# A nanobody against an HTH OST-type domain protein from Mesorhizobium

The target, an HTH OST-type domain-containing protein from Mesorhizobium sp.: MGFRSQPLPWRSSLTSPRPLQEAASLLRRAIAHAAIRDGWALIGEVELQLVRIGPDFDPRGYGVDSLLELVRRTRKFDVDLRDDTGPRLRLKRKASKQSGSADN

The starting binder, a 118-residue nanobody: QVQLVETGGGLVQPGGSLKLSCAASGSISSNYDGGWYRQAPGKQRELVATMFSDGFIYSEDSVKGRFTISRDNAKNTVYLQMNSLKPEDTAVYYCNADVYGVTNVDYWGQGTQVTVSS

Modelled complex:
């Protein structure tokens, strides 16, 4: 069923990757809807929410091969690697005050 | 350079309300995530709520339905309306601006004390 003309991989590869700020926005929205345990969301739950928010979501559109790499590239999330459940994510916990001082 | 100034903290009885303001001074575009964190005595700082640059709002479960974050881009000010306050909301509240751009730069305010006590 349907045509097997390629999902335009050569046309898609000719375009610039989508900005990581957009990916961070989608990930934050996905985490907000995912089941949270001990302050963390399992990456599988986040992926389910990403598909609901944007059914055409694909990490390759952002220049990476996986969701986990996309999360890391944004630099806006904490990642905790676990063998038993797979990775889990949360909004990055920021260090103490005064990080905006002139550090030049 | 950017400075963040929190106002609106104070002493309030349980069930009361406060509205915190975080005004950003300097040349800052609306392209930042504005957030509120809090730190109670003896505890680690925790995220309370964030208004992202795209308008999306995140709030921690412990404050959902009670705290509302909002933003006035013309004034570069982020607000936290806190209703139905409980003693466990007692903390120093800090605002944060996470500016998007060539360099990721976080700005923090000095904090404003919120005390909920009968």
């Amino acid at each position: 069923m349907g045509f097997r003309s390629q999902p335009l991989p050569w046309r898609s590869s000719l375009t610039s990757p989508r900005p990581l700020q957009e990916a961070a926005s989608l990930l934050r929205r996905a985490i907000a809807h995912a089941a949270i345990r001990d302050g963390w969301a399992l990456i599988g739950e986040v992926e389910l929410q990403l598909v609901r928010i944007g059914p055409d979501f694909d990490p390759r559109g952002y220049g990476v091969d996986s969701l986990l790499e996309l999360v890391r590239r944004t630099r806006k999330f904490d990642v905790d690697l676990r063998d038993d459940t797979g990775p889990r994510l949360r909004l990055k916990r920021k260090a103490s005050k005064q990080s905006g001082s002139a550090d030049n | 350079q950017v400075q963040l100034v929190e106002t609106g903290g104070g002493l309030v009885q349980p069930g009361g309300s406060l509205k915190l303001s975080c005004a950003a001074s300097g040349s800052i575009s609306s392209n930042y995530d504005g957030g509120w964190y809090r730190q109670a005595p003896g505890k680690q700082r925790e995220l309370v709520a964030t208004m992202f640059s795209d308008g999306f709002i995140y709030s921690e479960d412990s404050v959902k339905g009670r705290f509302t974050i909002s933003r006035d881009n013309a004034k570069n000010t982020v607000y936290l309306q806190m209703n139905s306050l409980k003693p466990e909301d007692t903390a120093v509240y800090y605002c944060n601006a996470d500016v998007y751009g060539v360099t990721n730069v976080d700005y923090w305010g000095q904090g404003t004390q919120v005390t909920v006590s009968s």

The site combines a helical face of the target (Gln21, Ser25, Arg28, Arg29, Ala32), Leu91 on a strand, and basic loop residues including Lys76, Lys92, Arg93 and Lys94. The binder's CDR1 and CDR2 lie mainly along the helix, while CDR3 and nearby framework residues reach the lysines. Numbering runs sequentially along each chain, with no antibody scheme.

Structures and outcomes alike are computed, with every effect resting on a model's assessment of the interface and none on measurement. Each design is made from, and compared with, the best so far, which I call the incumbent.

## CDR1 and the CDR3 loop

One would expect the D33W variant to bind more weakly than the starting design. The binder's Asp33, in CDR1, forms a salt bridge with the target's Arg28, whereas the tryptophan variant cannot be placed reliably. Trading that charge for a bulky ring probably costs both the pairing and the fit, and Asp33 stays.

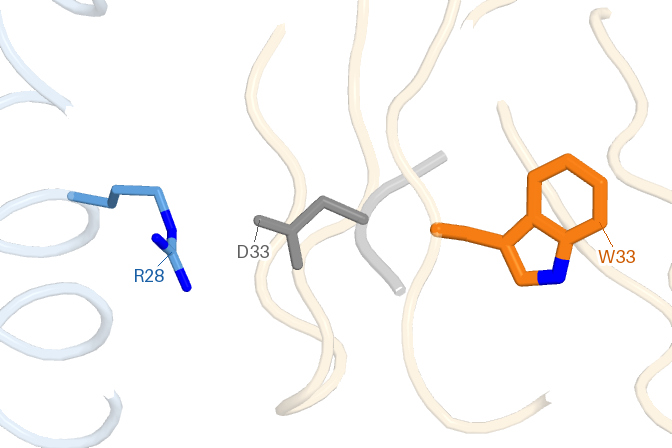
D33W overlaid on the earlier pose beside Arg28, with the old side chain gray, the new one orange and target residues blue. The close-ups each come from a single predicted structure, whose polar contacts are dashed; a bond that most other predictions lack is treated as absent in the text.

The interaction made by the T103R/V105N variant is predicted to gain strength. Neither CDR3 position had a steady contact before; now Arg103 still has none, and Asn105 only grazes the target's Lys76. The pose shifts, however, bringing the binder's Arg45 against the target's Ala95 and its Tyr100 against Lys76. The benefit may be indirect, and neither substitution can be credited alone. This becomes the incumbent.

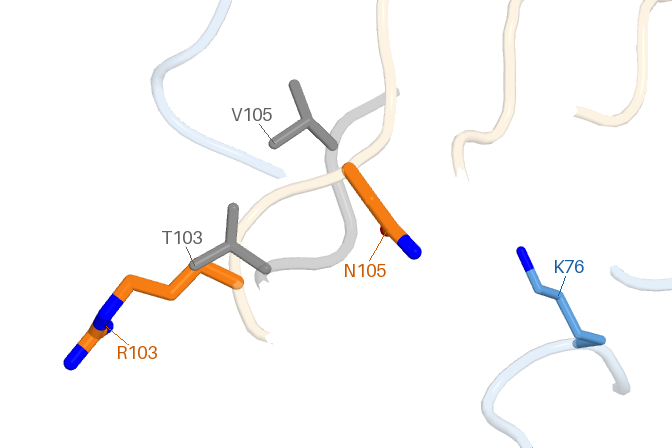
T103R/V105N, with the target's Lys76.

## CDR2 and the acidic residues of CDR3

Following Y58A, the binder is predicted to hold the target far more weakly. Tyr58 in CDR2 rests against the target's Leu91, and with alanine the model finds no convincing arrangement. A methyl group presumably cannot cover the leucine as the ring does.

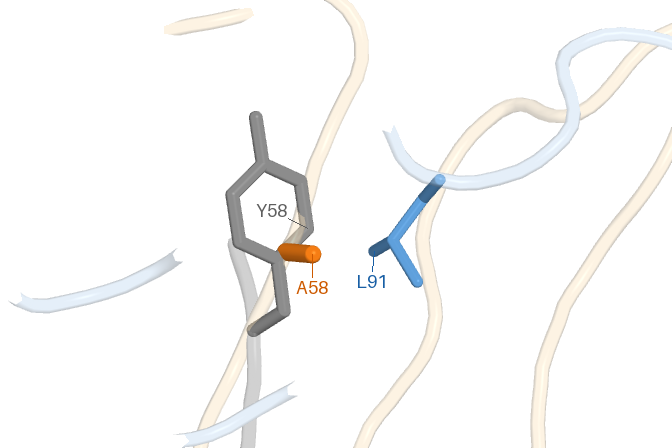
Y58A, with the target's Leu91.

D54Y/Y100T yields a much looser binder in the prediction. In the incumbent, Asp54 of CDR2 hydrogen-bonds to the target's Ser25 and pairs with Arg28. Tyr100 of CDR3 lies against Gln21 and Lys76 and hydrogen-bonds to Arg28. Both substitutions thus remove partners of the same arginine, which may explain why the pose becomes uncertain, though their shares cannot be separated.

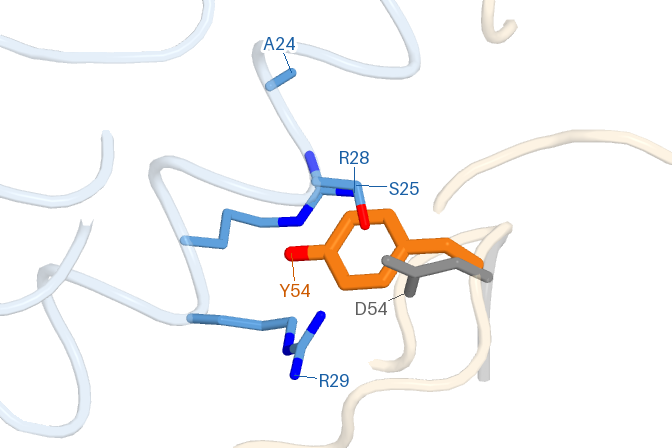
D54Y overlaid on the earlier pose, near the target's Ala24, Ser25, Arg28 and Arg29.

Relative to the incumbent, D98Y/D106G seems to strongly disfavor the modelled complex. Both CDR3 aspartates form salt bridges with the target's Lys94, and Asp98 also pairs with Lys76. Without them no dependable pose emerges, as one might expect when negative charge is stripped from a loop facing lysines.

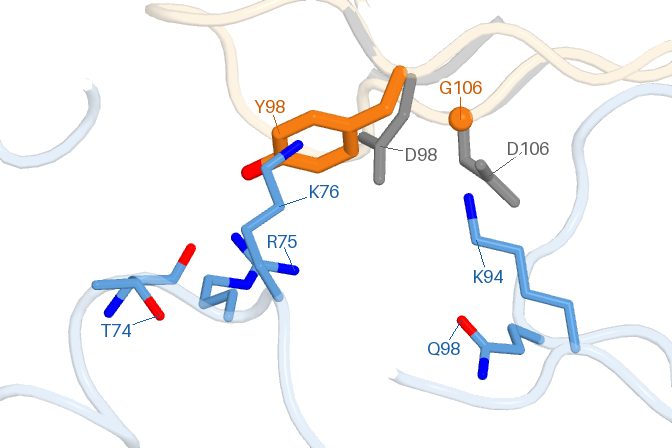
D98Y/D106G overlaid on the earlier pose, near the target's Arg75, Lys76 and Lys94.

The N31G/Y58R variant would be expected to bind far more weakly. It gives up the hydrogen bond from CDR1's Asn31 to the target's Gln21, along with the ring on Leu91, and its placement is unresolved. Arginine also adds positive charge against a basic surface. Losing Tyr58 could suffice, judging from Y58A, so we learn little about Asn31.

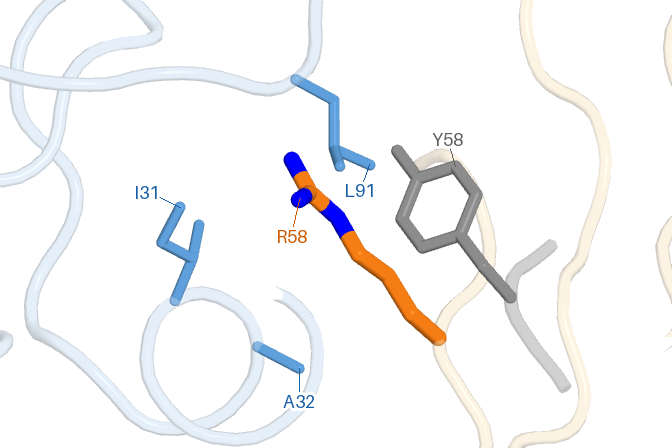
Y58R, with the target's Ile31, Ala32 and Leu91.

The interaction made by the F56E variant loses much of its computed strength. Phe56 in CDR2 lies over the target's Arg29 and Ala32, and the glutamate variant has no well-defined pose. An acid near arginine looks attractive, but this spot apparently needs a flat, nonpolar surface against the alanine and the arginine's aliphatic stem.

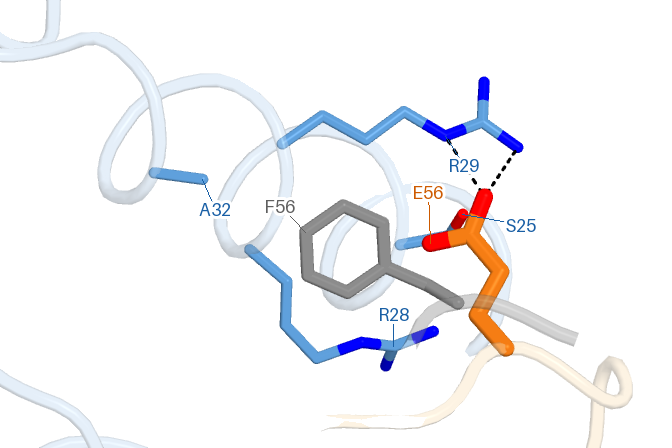
F56E, with the target's Ser25, Arg28, Arg29 and Ala32.

## Around the target's lysines

Following D98E/Y100N, the binder is predicted to bind more strongly. Glu98 keeps the aspartate's salt bridges to the target's Lys76 and Lys94 and adds Lys92, plausibly through its longer reach. Asn100 stays against Gln21 but hydrogen-bonds to Lys76, where the tyrosine bonded to Arg28. The pose shifts, and the binder's Phe56 now also meets Arg28. The gain belongs to the pair, and both are carried forward in the new incumbent.

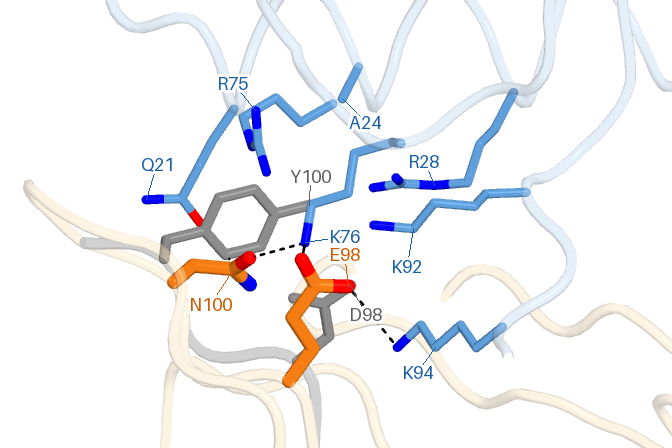
D98E/Y100N, with target residues including Gln21, Arg28, Lys76, Lys92 and Lys94.

D54Q/E98P gives a binder modelled as much looser. It removes the charge that Asp54 offers the target's Arg28 and the charge that Glu98 offers the lysines, leaving no trustworthy pose. Glutamine can hydrogen-bond but cannot form a salt bridge, and proline may also distort CDR3. Either substitution could be responsible.

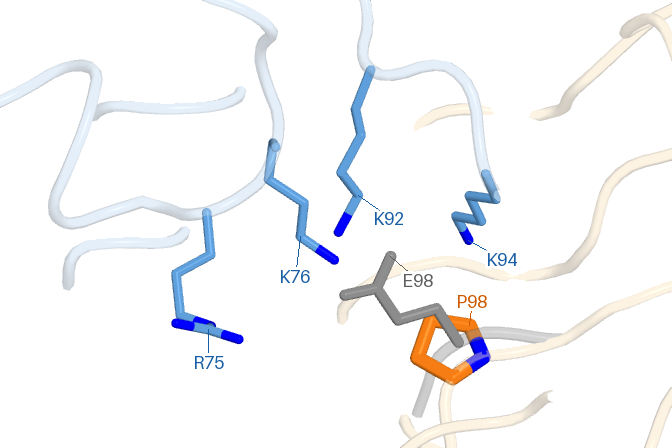
E98P overlaid on the earlier pose, near the target's Arg75, Lys76, Lys92 and Lys94.

Against the incumbent, D106E appears to strongly disfavor complex formation in the model. Asp106 sits against the target's Lys94 and forms a salt bridge with it; glutamate keeps the charge, yet the variant cannot be docked with confidence. I infer that the geometry is tight here. The same lengthening that was accommodated at position 98 is poorly tolerated at 106.

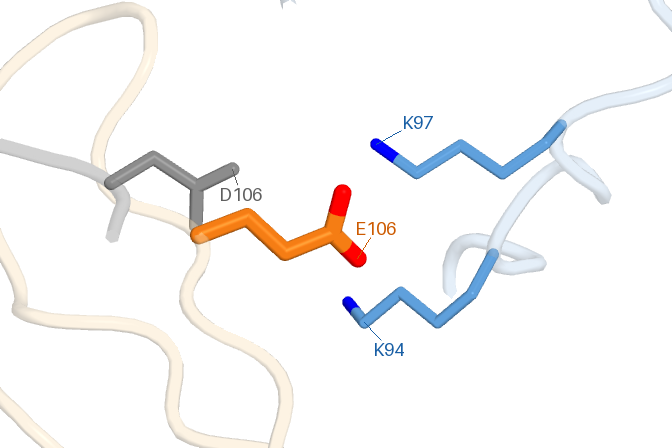
D106E, with the target's Lys94 and Lys97.

One would expect the F56I/D106N variant to bind far more weakly. Phe56 covers the target's Arg28, Arg29 and Ala32, and Asp106 pairs with Lys94; after the substitutions the binding mode is unclear. Isoleucine keeps hydrophobicity without the flat ring, and asparagine keeps size without the charge. Either loss might account for the result.

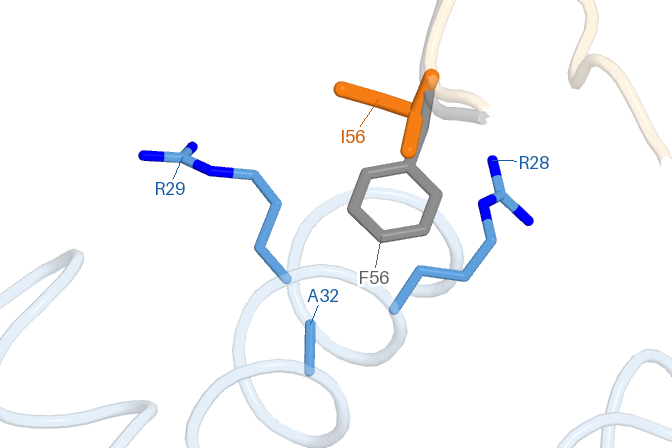
F56I overlaid on the earlier pose, near the target's Arg28, Arg29 and Ala32.

## Along the target's helix

The interaction made by the N31I/S53G variant is predicted to weaken sharply. Asn31 hydrogen-bonds to the target's Gln21, which Ser53 of CDR2 only brushes, and the variant has no reliable placement. Isoleucine cannot supply that bond, and glycine may loosen the loop, but these modest contacts do not fully explain so large a drop.

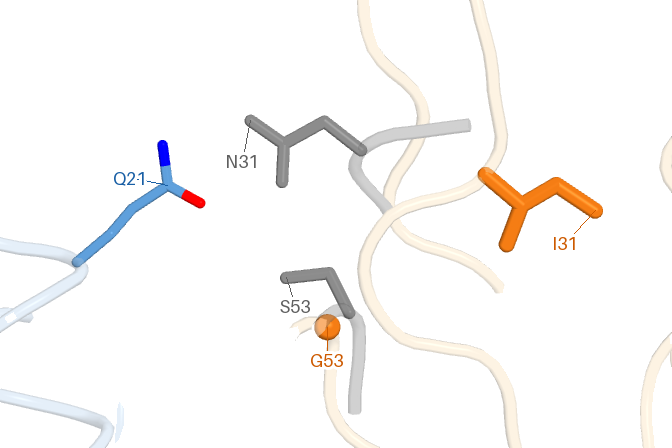
N31I/S53G overlaid on the earlier pose, beside the target's Gln21.

Following F52P, the modelled binder holds the target more strongly. Phe52 in CDR2 touches the target's Arg28 and Leu91, while proline retains only Arg28. The pose shifts, and the binder's Phe56 loses its contact with Arg29. The contacts therefore do not explain the gain; proline may instead hold CDR2 in a favorable shape. This design becomes the incumbent.

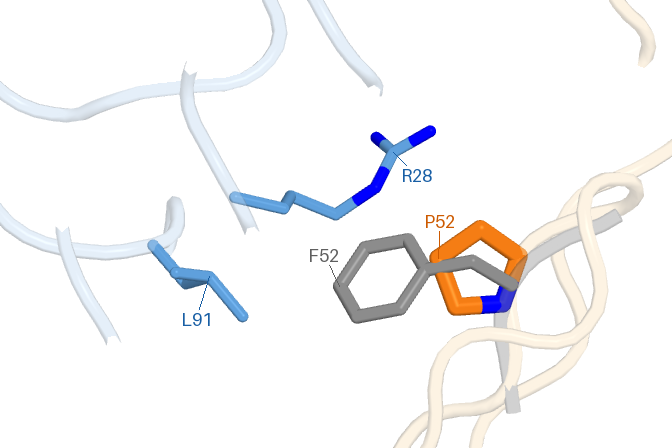
F52P, with the target's Arg28 and Leu91.

D54Y/F56Y, applied to this binder, is expected to yield a far looser complex. Asp54 engages the target's Ser25 and Arg28, and Phe56 lies on Arg28 and Ala32; with the tyrosines, the pose is in doubt. The lost carboxylate is a natural suspect, although the added hydroxyl at 56 is never tested alone.

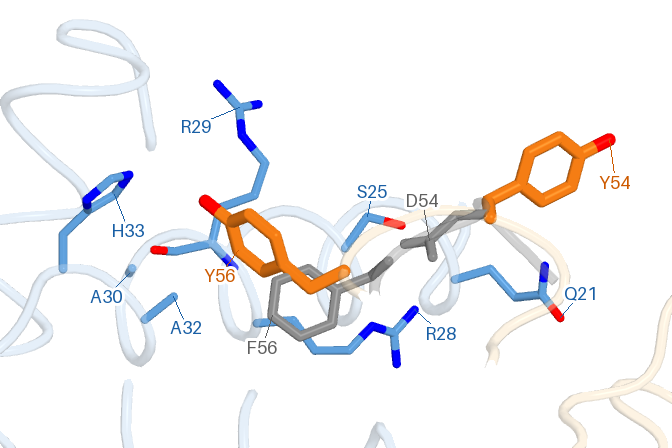
D54Y/F56Y overlaid on the earlier pose, near target residues including Ser25, Arg28, Arg29 and Ala32.

Relative to the incumbent, P52T seems to strongly disfavor the predicted complex. Pro52 rests on the target's Arg28, and the threonine variant settles into no clear pose. Small size alone is evidently not what proline offers. Since phenylalanine also supports a complex, a nonpolar ring may suit this position better than a polar, branched side chain.

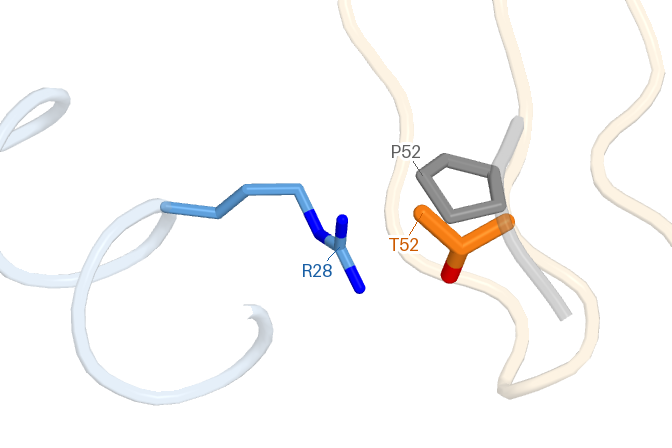
P52T overlaid on the earlier pose, beside the target's Arg28.

The D54S/Y58P variant would be expected to bind far more weakly. Serine cannot reproduce Asp54's salt bridge to the target's Arg28. Proline removes Tyr58, which by now hydrogen-bonds to the target's Arg93 as well as covering Leu91. The model cannot place this variant securely, in keeping with the other designs altered at either position, and the incumbent stands.

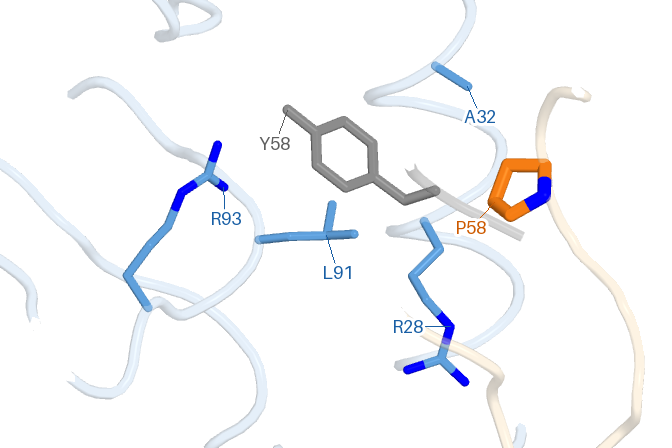
Y58P overlaid on the earlier pose, near the target's Arg28, Ala32, Leu91 and Arg93.

## The assembled interface

The best design carries F52P/D98E/Y100N/T103R/V105N. It is predicted to bind far better than the start, with a confidently modelled interface.

Its sequence: QVQLVETGGGLVQPGGSLKLSCAASGSISSNYDGGWYRQAPGKQRELVATMPSDGFIYSEDSVKGRFTISRDNAKNTVYLQMNSLKPEDTAVYYCNAEVNGVRNNDYWGQGTQVTVSS

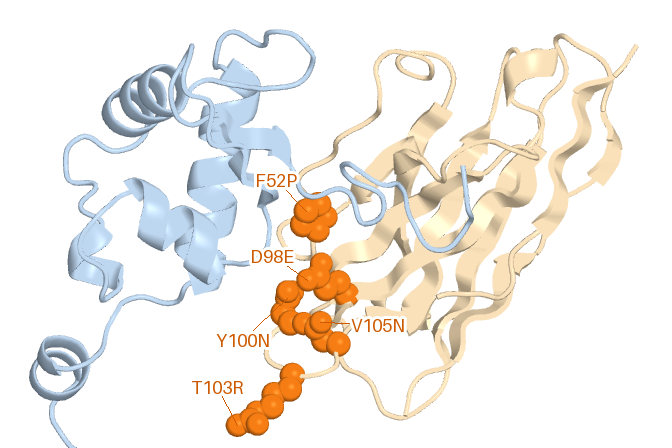
The final complex, with the target pale blue, the binder pale orange and side chains that differ from the start as orange spheres.

## What this target wants

The predictions favor well-placed acids against this basic surface. On the binder, Glu98 pairs with the target's Lys76, Lys92 and Lys94, Asp106 with Lys94, and Asp54 with Arg28. Asp33 ends up paired with Lys76 instead of Arg28, and framework Glu60 with Arg93. Length seems to matter as well as charge, with aspartate preferred to glutamate at 106. Every design that removes the acid at 54 or 98 fares much worse, though always with another substitution present.

They also favor phenylalanine at binder position 56, over the target's Arg28 and Ala32, tyrosine at 58, over Leu91, and proline at 52, against Arg28. Asn31 and Asn100 supply hydrogen bonds to the target's Gln21 and Lys76, respectively. The binder's Tyr37, Asn96 and Trp108 surround Lys94, but remain untested. Arg103 and Asn105 are favored as a pair, without a clear direct role.

The predictions argue against bulk in place of Asp33, threonine at 52, shrinking Tyr58, and replacing Phe56 with an acid simply because arginines are nearby.